Engineer: The target is N-glycosidase YbiA: MKYTLETTIERFLEKENIQFLYFWGHTVKNEITKSCFSQWFPCPFIKEGITYKTAEHYMMAKKAKLFEDNQTLQDILKSDSPNQAKNLGRKVENFDFSIWDEHKYEIVKEGNLLKFSQNEELKEFLLSTNDTILVEASPYDTIWGVGMLESDKRILNPILWNGVNLLGFALMEVRDLLKEYK

The starting minibinder is: MTKKERKFLARVMALQRELQGHANEILLQYLANKSKGGEKRFRRNMARAFRKHAREVLAALKEFLK

The predicted pose of the binder on its target:
């Protein structure tokens, strides 16, 4: 991983001038906003002839495929909402946490690379964030987000975050990769 | 704090958040799909998460105390 919670805290403790961009929610508006960073943002994309309705669908489909649960894979691809996809992902048969933990970050990074490379407006928005640290201000997700809302004053201090922010860091790597593909 | 102390603090805080996230995911997955073999997987996954954390914290401590 190119970006981590450890290095973010280290930079903060070194008194570096860090800029954060906090995002939460997947509301679609007339213009592209930071809500497009959500795994649940409705943005279909294609890999190998398969359409994934959201980045969440992609992550859960890859999880089902990794553990050879073909029935759950098909159910995920048919599901109408990212919430259904997430719930199906929790029911994947033959699940081994250690194997999932080893692959989950790269799966999410790949899904977001497809999403942002296949939608020019989203790509331009992501690139416009420059060098900011992208932070998922989810009050619920302590793996992909930081386990607190943007309105929580403690969010300004990464030492106090209640989560790892893997989605924010994956998006920053996607941003770097897309700068190379101008 | 010294640079060495800041690095140690950053590492330990990151490891703590990682364990918290892993334990939550393991628990939520067990609760979503309670099967007879699910309890054994839950116990195994949780034990592995805590052992991994302990190894990583002890490695960080060893480096800090050099």
């Amino acid at each position: 991983m190119k970006y981590t919670l450890e290095t973010t805290i280290e930079r903060f403790l070194e008194k570096e001038n860090i800029q954060f961009l906090y995002f939460w929610g997947h509301t679609v508006k007339n213009e592209i906003t930071k809500s497009c960073f959500s795994q649940w943002f409705p943005c279909p994309f294609i890999k190998e002839g398969i359409t994934y309705k959201t980045a969440e669908h992609y992550m859960m489909a890859k999880k089902a495929k990794l553990f050879e649960d073909n029935q759950t894979l098909q159910d995920i691809l048919k599901s109408d909402s990212p919430n259904q996809a997430k719930n199906l992902g929790r029911k994947v048969e033959n699940f081994d946490f250690s194997i999932w933990d080893e692959h989950k970050y790269e799966i999410v990074k790949e899904g977001n690379l497809l999403k942002f490379s296949q939608n020019e407006e989203l790509k331009e928005f992501l690139l416009s964030t420059n060098d900011t640290i992208l932070v998922e201000a989810s009050p619920y997700d302590t793996i992909w987000g930081v386990g607190m809302l943007e309105s929580d004053k403690r969010i300004l201090n990464p030492i106090l975050w209640n989560g790892v922010n893997l989605l924010g860091f994956a998006l920053m790597e996607v941003r770097d990769l897309l700068k190379e593909y101008k | 704090m010294t640079k060495k102390e800041r690095k140690f603090l950053a590492r330990v805080m990151a490891l703590q958040r990682e364990l918290q996230g892993h334990a939550n995911e393991i628990l939520l997955q067990y609760l979503a799909n309670k099967s007879k073999g699910g309890e054994k997987r839950f116990r195994r996954n949780m034990a592995r998460a805590f052992r991994k954390h302990a190894r990583e914290v002890l490695a960080a401590l060893k480096e800090f105390l050099k």

Analyst: All structures and binding outcomes here are computer predictions, not measurements.

Engineer: Binder residues I26 in helix 1 and N45 in helix 2 both rest against target F97. What happens with I26K and N45F together?

Analyst: Predicted affinity decreases sharply, and the binder has no reliable placement. A charge beside the aromatic ring could be costly, as could the bulk of phenylalanine, but the two effects can't be separated.

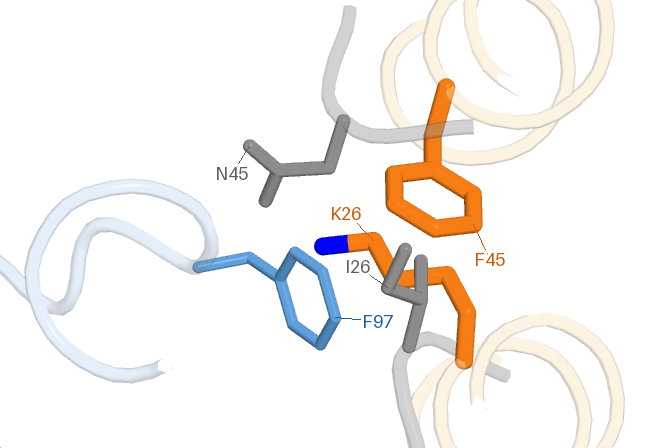
Binder substitutions I26K and N45F beside target F97, with old side chains gray, new ones orange and target residues blue. Dashes in these pictures mark polar contacts in a single prediction; only those that persist from model to model count as bonds in the text.

Engineer: Q20, in binder helix 1, hydrogen bonds to the side chain and backbone of target N162. What about Q20E?

Analyst: Predicted affinity is essentially unchanged, so the starting design remains the reference. E20 makes no lasting contact, and binder N24 loses its bond to target T142. New helix 2 contacts with target N94 and F97 may compensate.

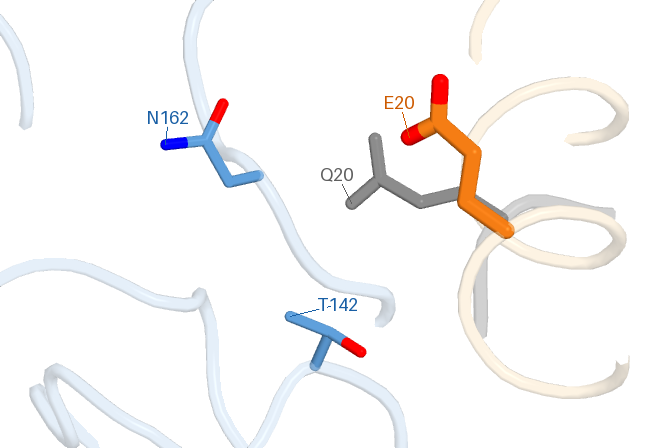
Binder Q20E with target T142 and N162.

Engineer: Late in helix 1, binder A32 sits against target R90. How does A32V fare?

Analyst: There is a large decrease in predicted affinity. Valine doesn't hold that contact, and binder N24 and E25 lose polar links to target T142, W100 and K104. Perhaps a larger side chain displaces this stretch of helix.

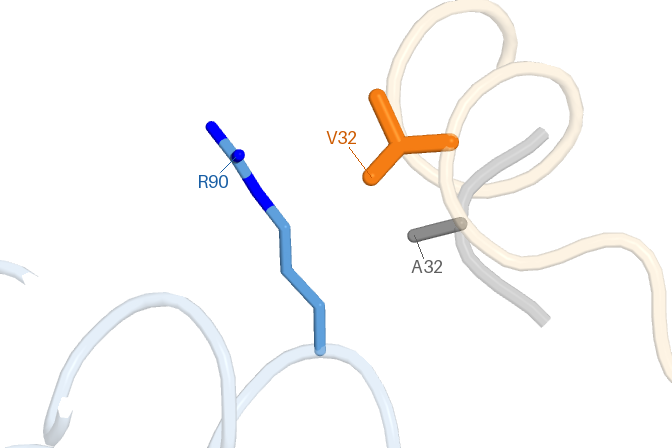
Binder A32V with target R90.

Engineer: In helix 1, binder A14 packs against target L5 and E6. Binder Q29 lies against target R90 and F95 and bonds to the R90 backbone. What do A14D and Q29R do?

Analyst: Predicted affinity decreases steeply, and no dependable complex emerges. Each substitution puts a charge near a like one, aspartate by target E6 and arginine by target R90, so either could be responsible.

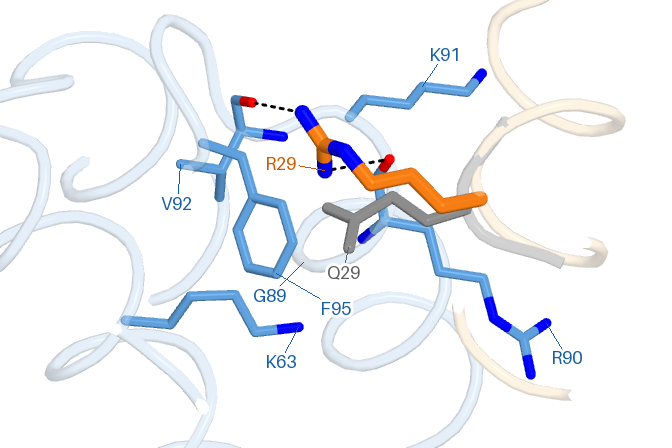
Binder Q29R with target K63, G89, R90, K91, V92 and F95.

Engineer: R44, in binder helix 2, forms a salt bridge with target D96. And with R44H?

Analyst: Predicted affinity holds level. Histidine finds no steady partner, while binder N33 and R48 gain hydrogen bonds to target E93 and S98. The bridge appears dispensable in this setting.

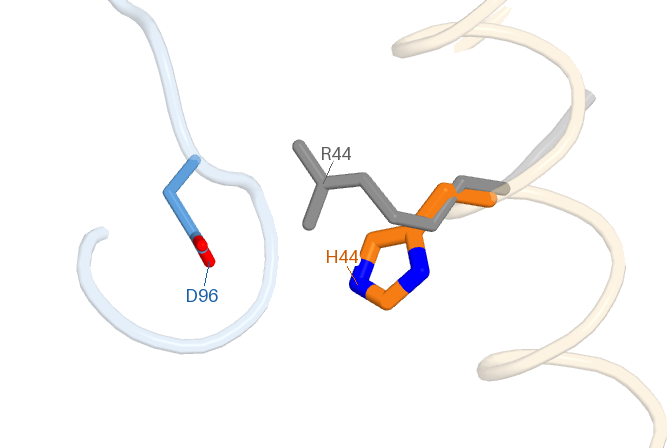
Binder R44H with target D96.

Engineer: Binder L9, in helix 1, packs against target L13. What does L9A do?

Analyst: It decreases predicted affinity. Alanine hardly reaches the target leucine, and the lost hydrophobic contact probably outweighs small gains elsewhere, such as binder M13 meeting target I9.

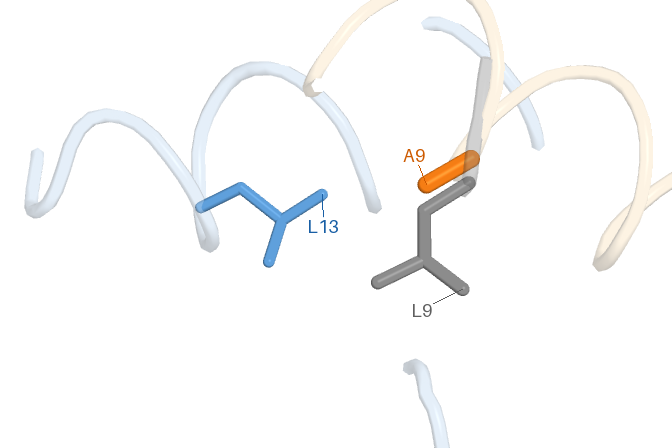
Binder L9A with target L13.

Engineer: M1, in the binder's opening loop, also touches target L13. Suppose M1E is paired with Q20V, at the position that bonds to target N162?

Analyst: The pair brings a large decrease in predicted affinity. Neither new residue stays in contact. Glutamate is a poor partner for leucine, and valine's side chain can't hydrogen bond. Since Q20E lost the same bonds harmlessly, M1E is a suspect, though valine's weak helix preference could also matter.

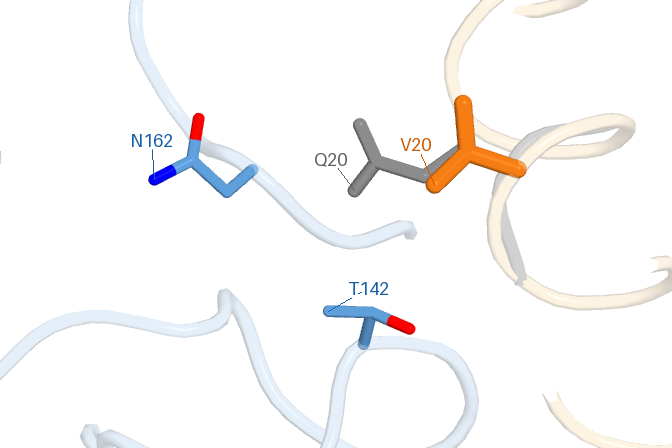
Binder Q20V with target T142 and N162.

Engineer: Back to binder A32, against target R90. What about A32E?

Analyst: Predicted affinity decreases greatly, even though glutamate packs against that arginine and forms a salt bridge with it. The contacts don't explain the loss. Together with the valine result, it suggests that size matters more here than charge pairing.

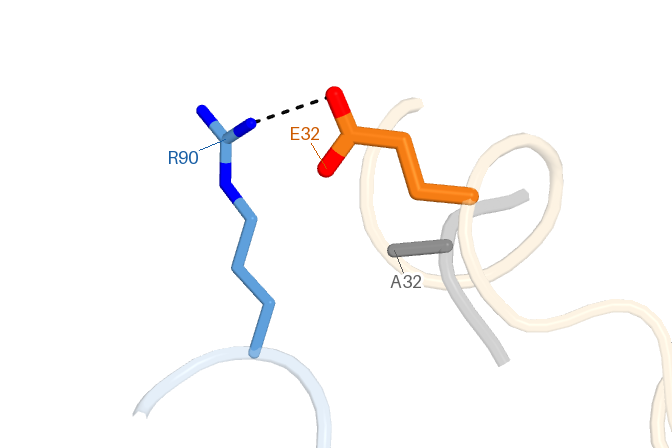
Binder A32E with target R90.

Engineer: Binder K7, in helix 1, lies along target E10 and makes a salt bridge with it. How about K7A?

Analyst: A decrease in predicted affinity follows. Alanine only grazes the glutamate, and the bridge is gone. This acidic face of the target helix seems to favor a long, positive partner.

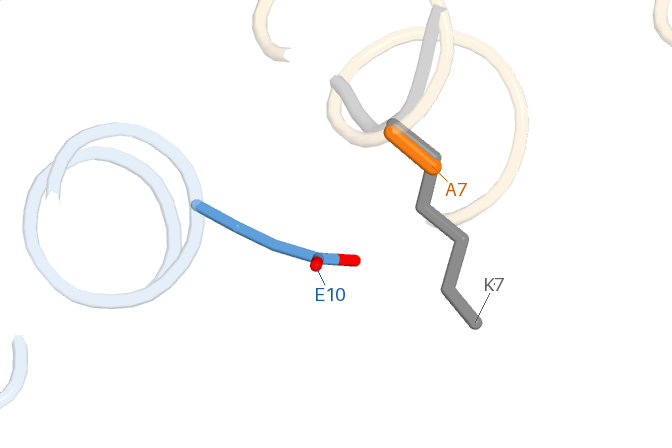
Binder K7A with target E10.

Engineer: A turn further on, binder A10 nestles among target E6, I9 and E10. What happens with A10M?

Analyst: Predicted affinity decreases. Methionine keeps only the I9 contact, and binder R6, L9 and M13 lose packing against target E14, L13 and I159, respectively. Despite gains further along, the extra bulk probably pushes the two helices apart.

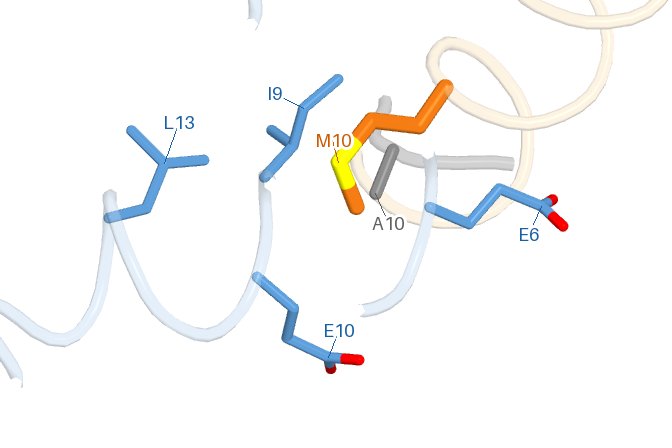
Binder A10M with target E6, I9, E10 and L13.

Engineer: Binder L9 touches target L13, and R48 in binder helix 2 makes a salt bridge with target D96. What comes of L9N with R48Q?

Analyst: Predicted affinity decreases drastically, leaving the binding arrangement uncertain. L9A already suggested that position 9 needs its hydrophobic side chain, but this variant alone can't apportion the loss.

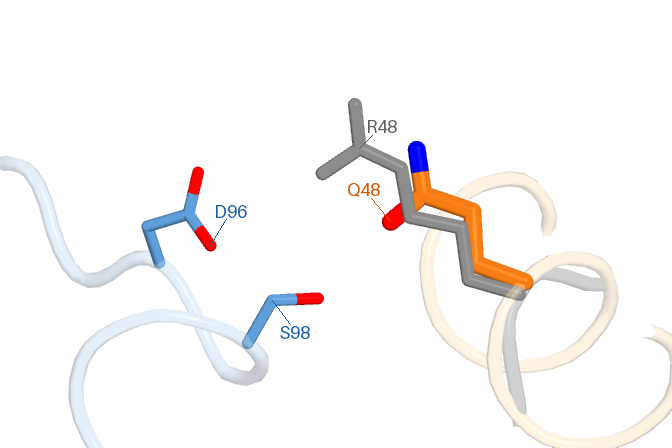
Binder R48Q, overlaid on the earlier design's pose, with target D96 and S98.

Engineer: And R48Q alone, replacing that same bridging arginine?

Analyst: Predicted affinity increases, and this variant becomes the reference. Glutamine hydrogen bonds to target D96 and to both the side chain and backbone of S98. Helix 1 contacts rearrange too, with binder E18 now against target V164 and no longer near the like charge of target D101. A side chain smaller than arginine may let the binder settle better. The result also points to L9N as the main cause of the previous loss.

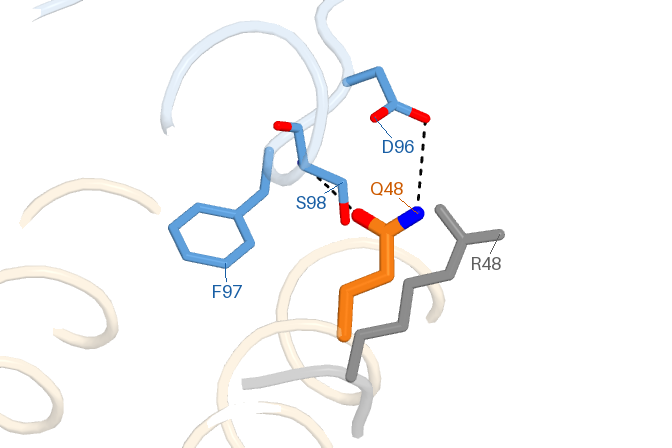
Binder R48Q with target D96, F97 and S98.

Engineer: In this reference, binder M13 in helix 1 only brushes target I9 and I159, and binder A32 only brushes target R90 and K91. What about M13V with A32G?

Analyst: The pair increases predicted affinity and is carried forward with R48Q as the new reference. Valine packs against both isoleucines, while glycine remains in light contact. Binder E25 regains its links to target W100 and K104, and binder Q29 adds a bond to the target G89 backbone. Snugger hydrophobic packing, extra room near R90, or both could explain the gain.

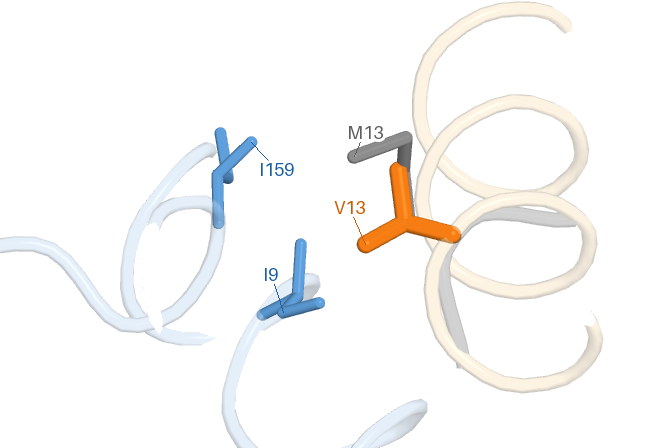
Binder M13V with target I9 and I159.

Engineer: Binder M1 touches target L13. In helix 1, binder E25 bonds to target W100, pairs with K104 and packs against I143. How do M1F and E25D fare?

Analyst: Together they decrease predicted affinity. Phenylalanine makes no stable contact, and aspartate retains only the I143 packing. It has glutamate's charge but is one carbon shorter, probably too short for the polar partners. Either substitution may contribute.

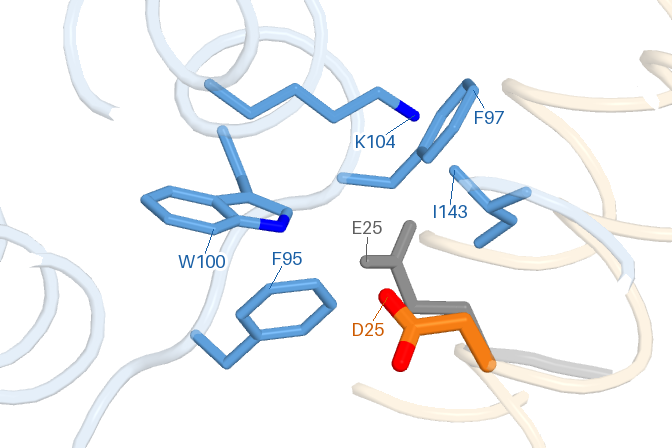
Binder E25D with target F95, F97, W100, K104 and I143.

Engineer: Binder Q29 now bonds to target K63 and the G89 and R90 backbones, and packs against R90 and F95. Binder G32 lightly touches target R90 and K91. What about Q29N with G32E?

Analyst: The decrease in predicted affinity is large. Asparagine loses the hydrogen bonds and scarcely reaches R90. Glutamate again forms a salt bridge with that arginine, while binder E25 loses target W100 and K104. This echoes A32E, although shortening position 29 could hurt as well.

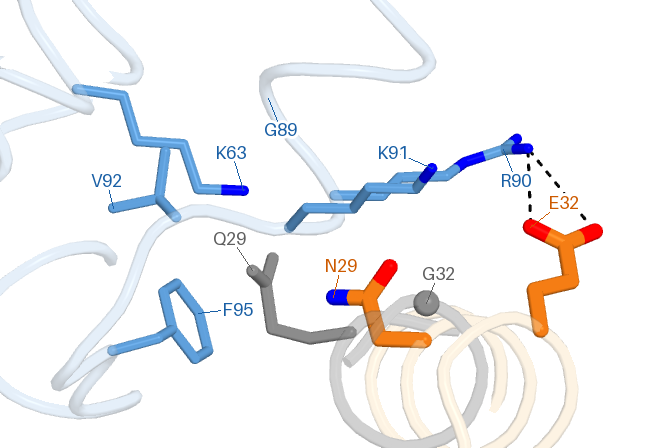
Binder Q29N and G32E with target K63, G89, R90, K91, V92 and F95.

Engineer: In helix 1, binder R11 packs against target E6 and forms a salt bridge with it, while binder I26 rests on target F97. What do R11H and I26Y give?

Analyst: Predicted affinity decreases substantially. Histidine still touches E6, with a hydrogen bond replacing the bridge, and tyrosine still meets F97. Binder K7 also loses its bridge to target E10. Weaker charge pairing or the bulkier ring may be the cause, but neither substitution appears alone.

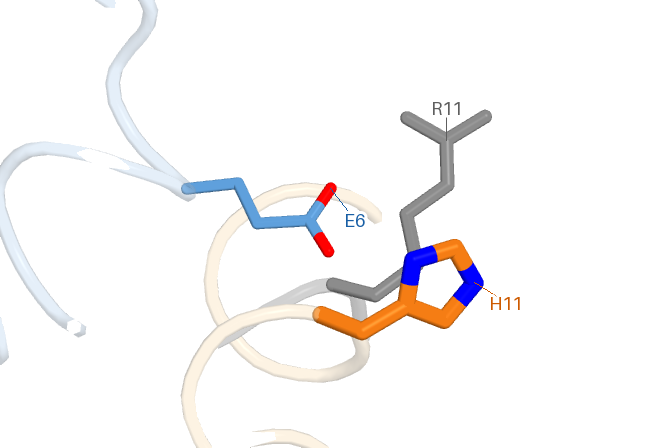
Binder R11H with target E6.

Engineer: Binder Q48 hydrogen bonds to target D96 and S98. What happens with Q48K?

Analyst: Predicted affinity stays about the same, and the reference keeps glutamine. Lysine trades those bonds for a salt bridge with D96, while binder R44 loses its own bridge there and its bond to the target F95 backbone. The exchanges may roughly cancel, so positive charge itself seems acceptable at 48.

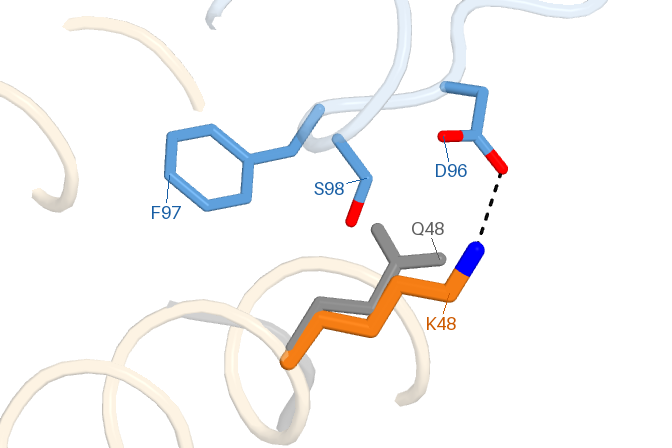
Binder Q48K with target D96, F97 and S98.

Engineer: Which design comes out best overall?

Analyst: The one carrying M13V, A32G and R48Q, with a confidently modelled interface and much higher predicted affinity than the start: MTKKERKFLARVVALQRELQGHANEILLQYLGNKSKGGEKRFRRNMAQAFRKHAREVLAALKEFLK

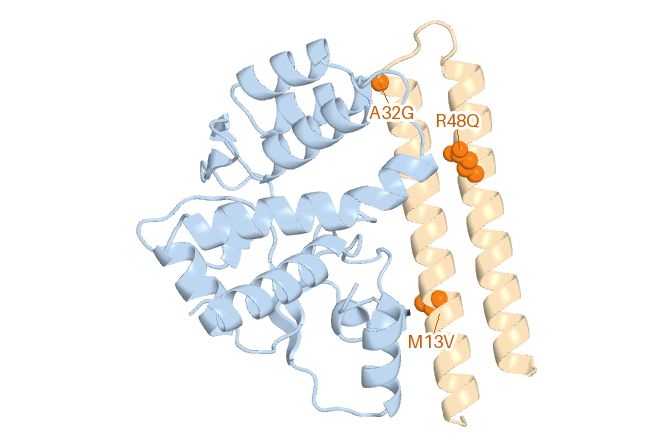
The final complex, with the target pale blue, the binder pale orange and side chains that differ from the start as orange spheres.

Engineer: So what does this target want from a binder?

Analyst: Along the target helix running through L5 to E14, the predictions favor leucine at binder position 9, a small residue at 10 and a positive one at 7. The best design also has arginines at 6 and 11 pairing with target glutamates, alanine at 14, and valine at 13 against target I9 and I159. Binder R17 bonds to the target I159 and W161 backbones, though no variant probes it.

Further along, the predictions favor keeping binder E25 and Q29, whose length lets them reach target W100, K104 and the backbone around R90. Binder H22, I26 and N45 gather around target F97. The support for 25, 26, 29 and 45 comes from paired substitutions, so it is less certain. Glutamine or lysine suits binder position 48 beside target D96, while 20 tolerates glutamate and 44 histidine.

Above all, the predictions favor glycine or alanine at binder position 32. They argue against added bulk there or at 10, even where it brings a salt bridge, and against trading the leucine at 9 for something small or polar.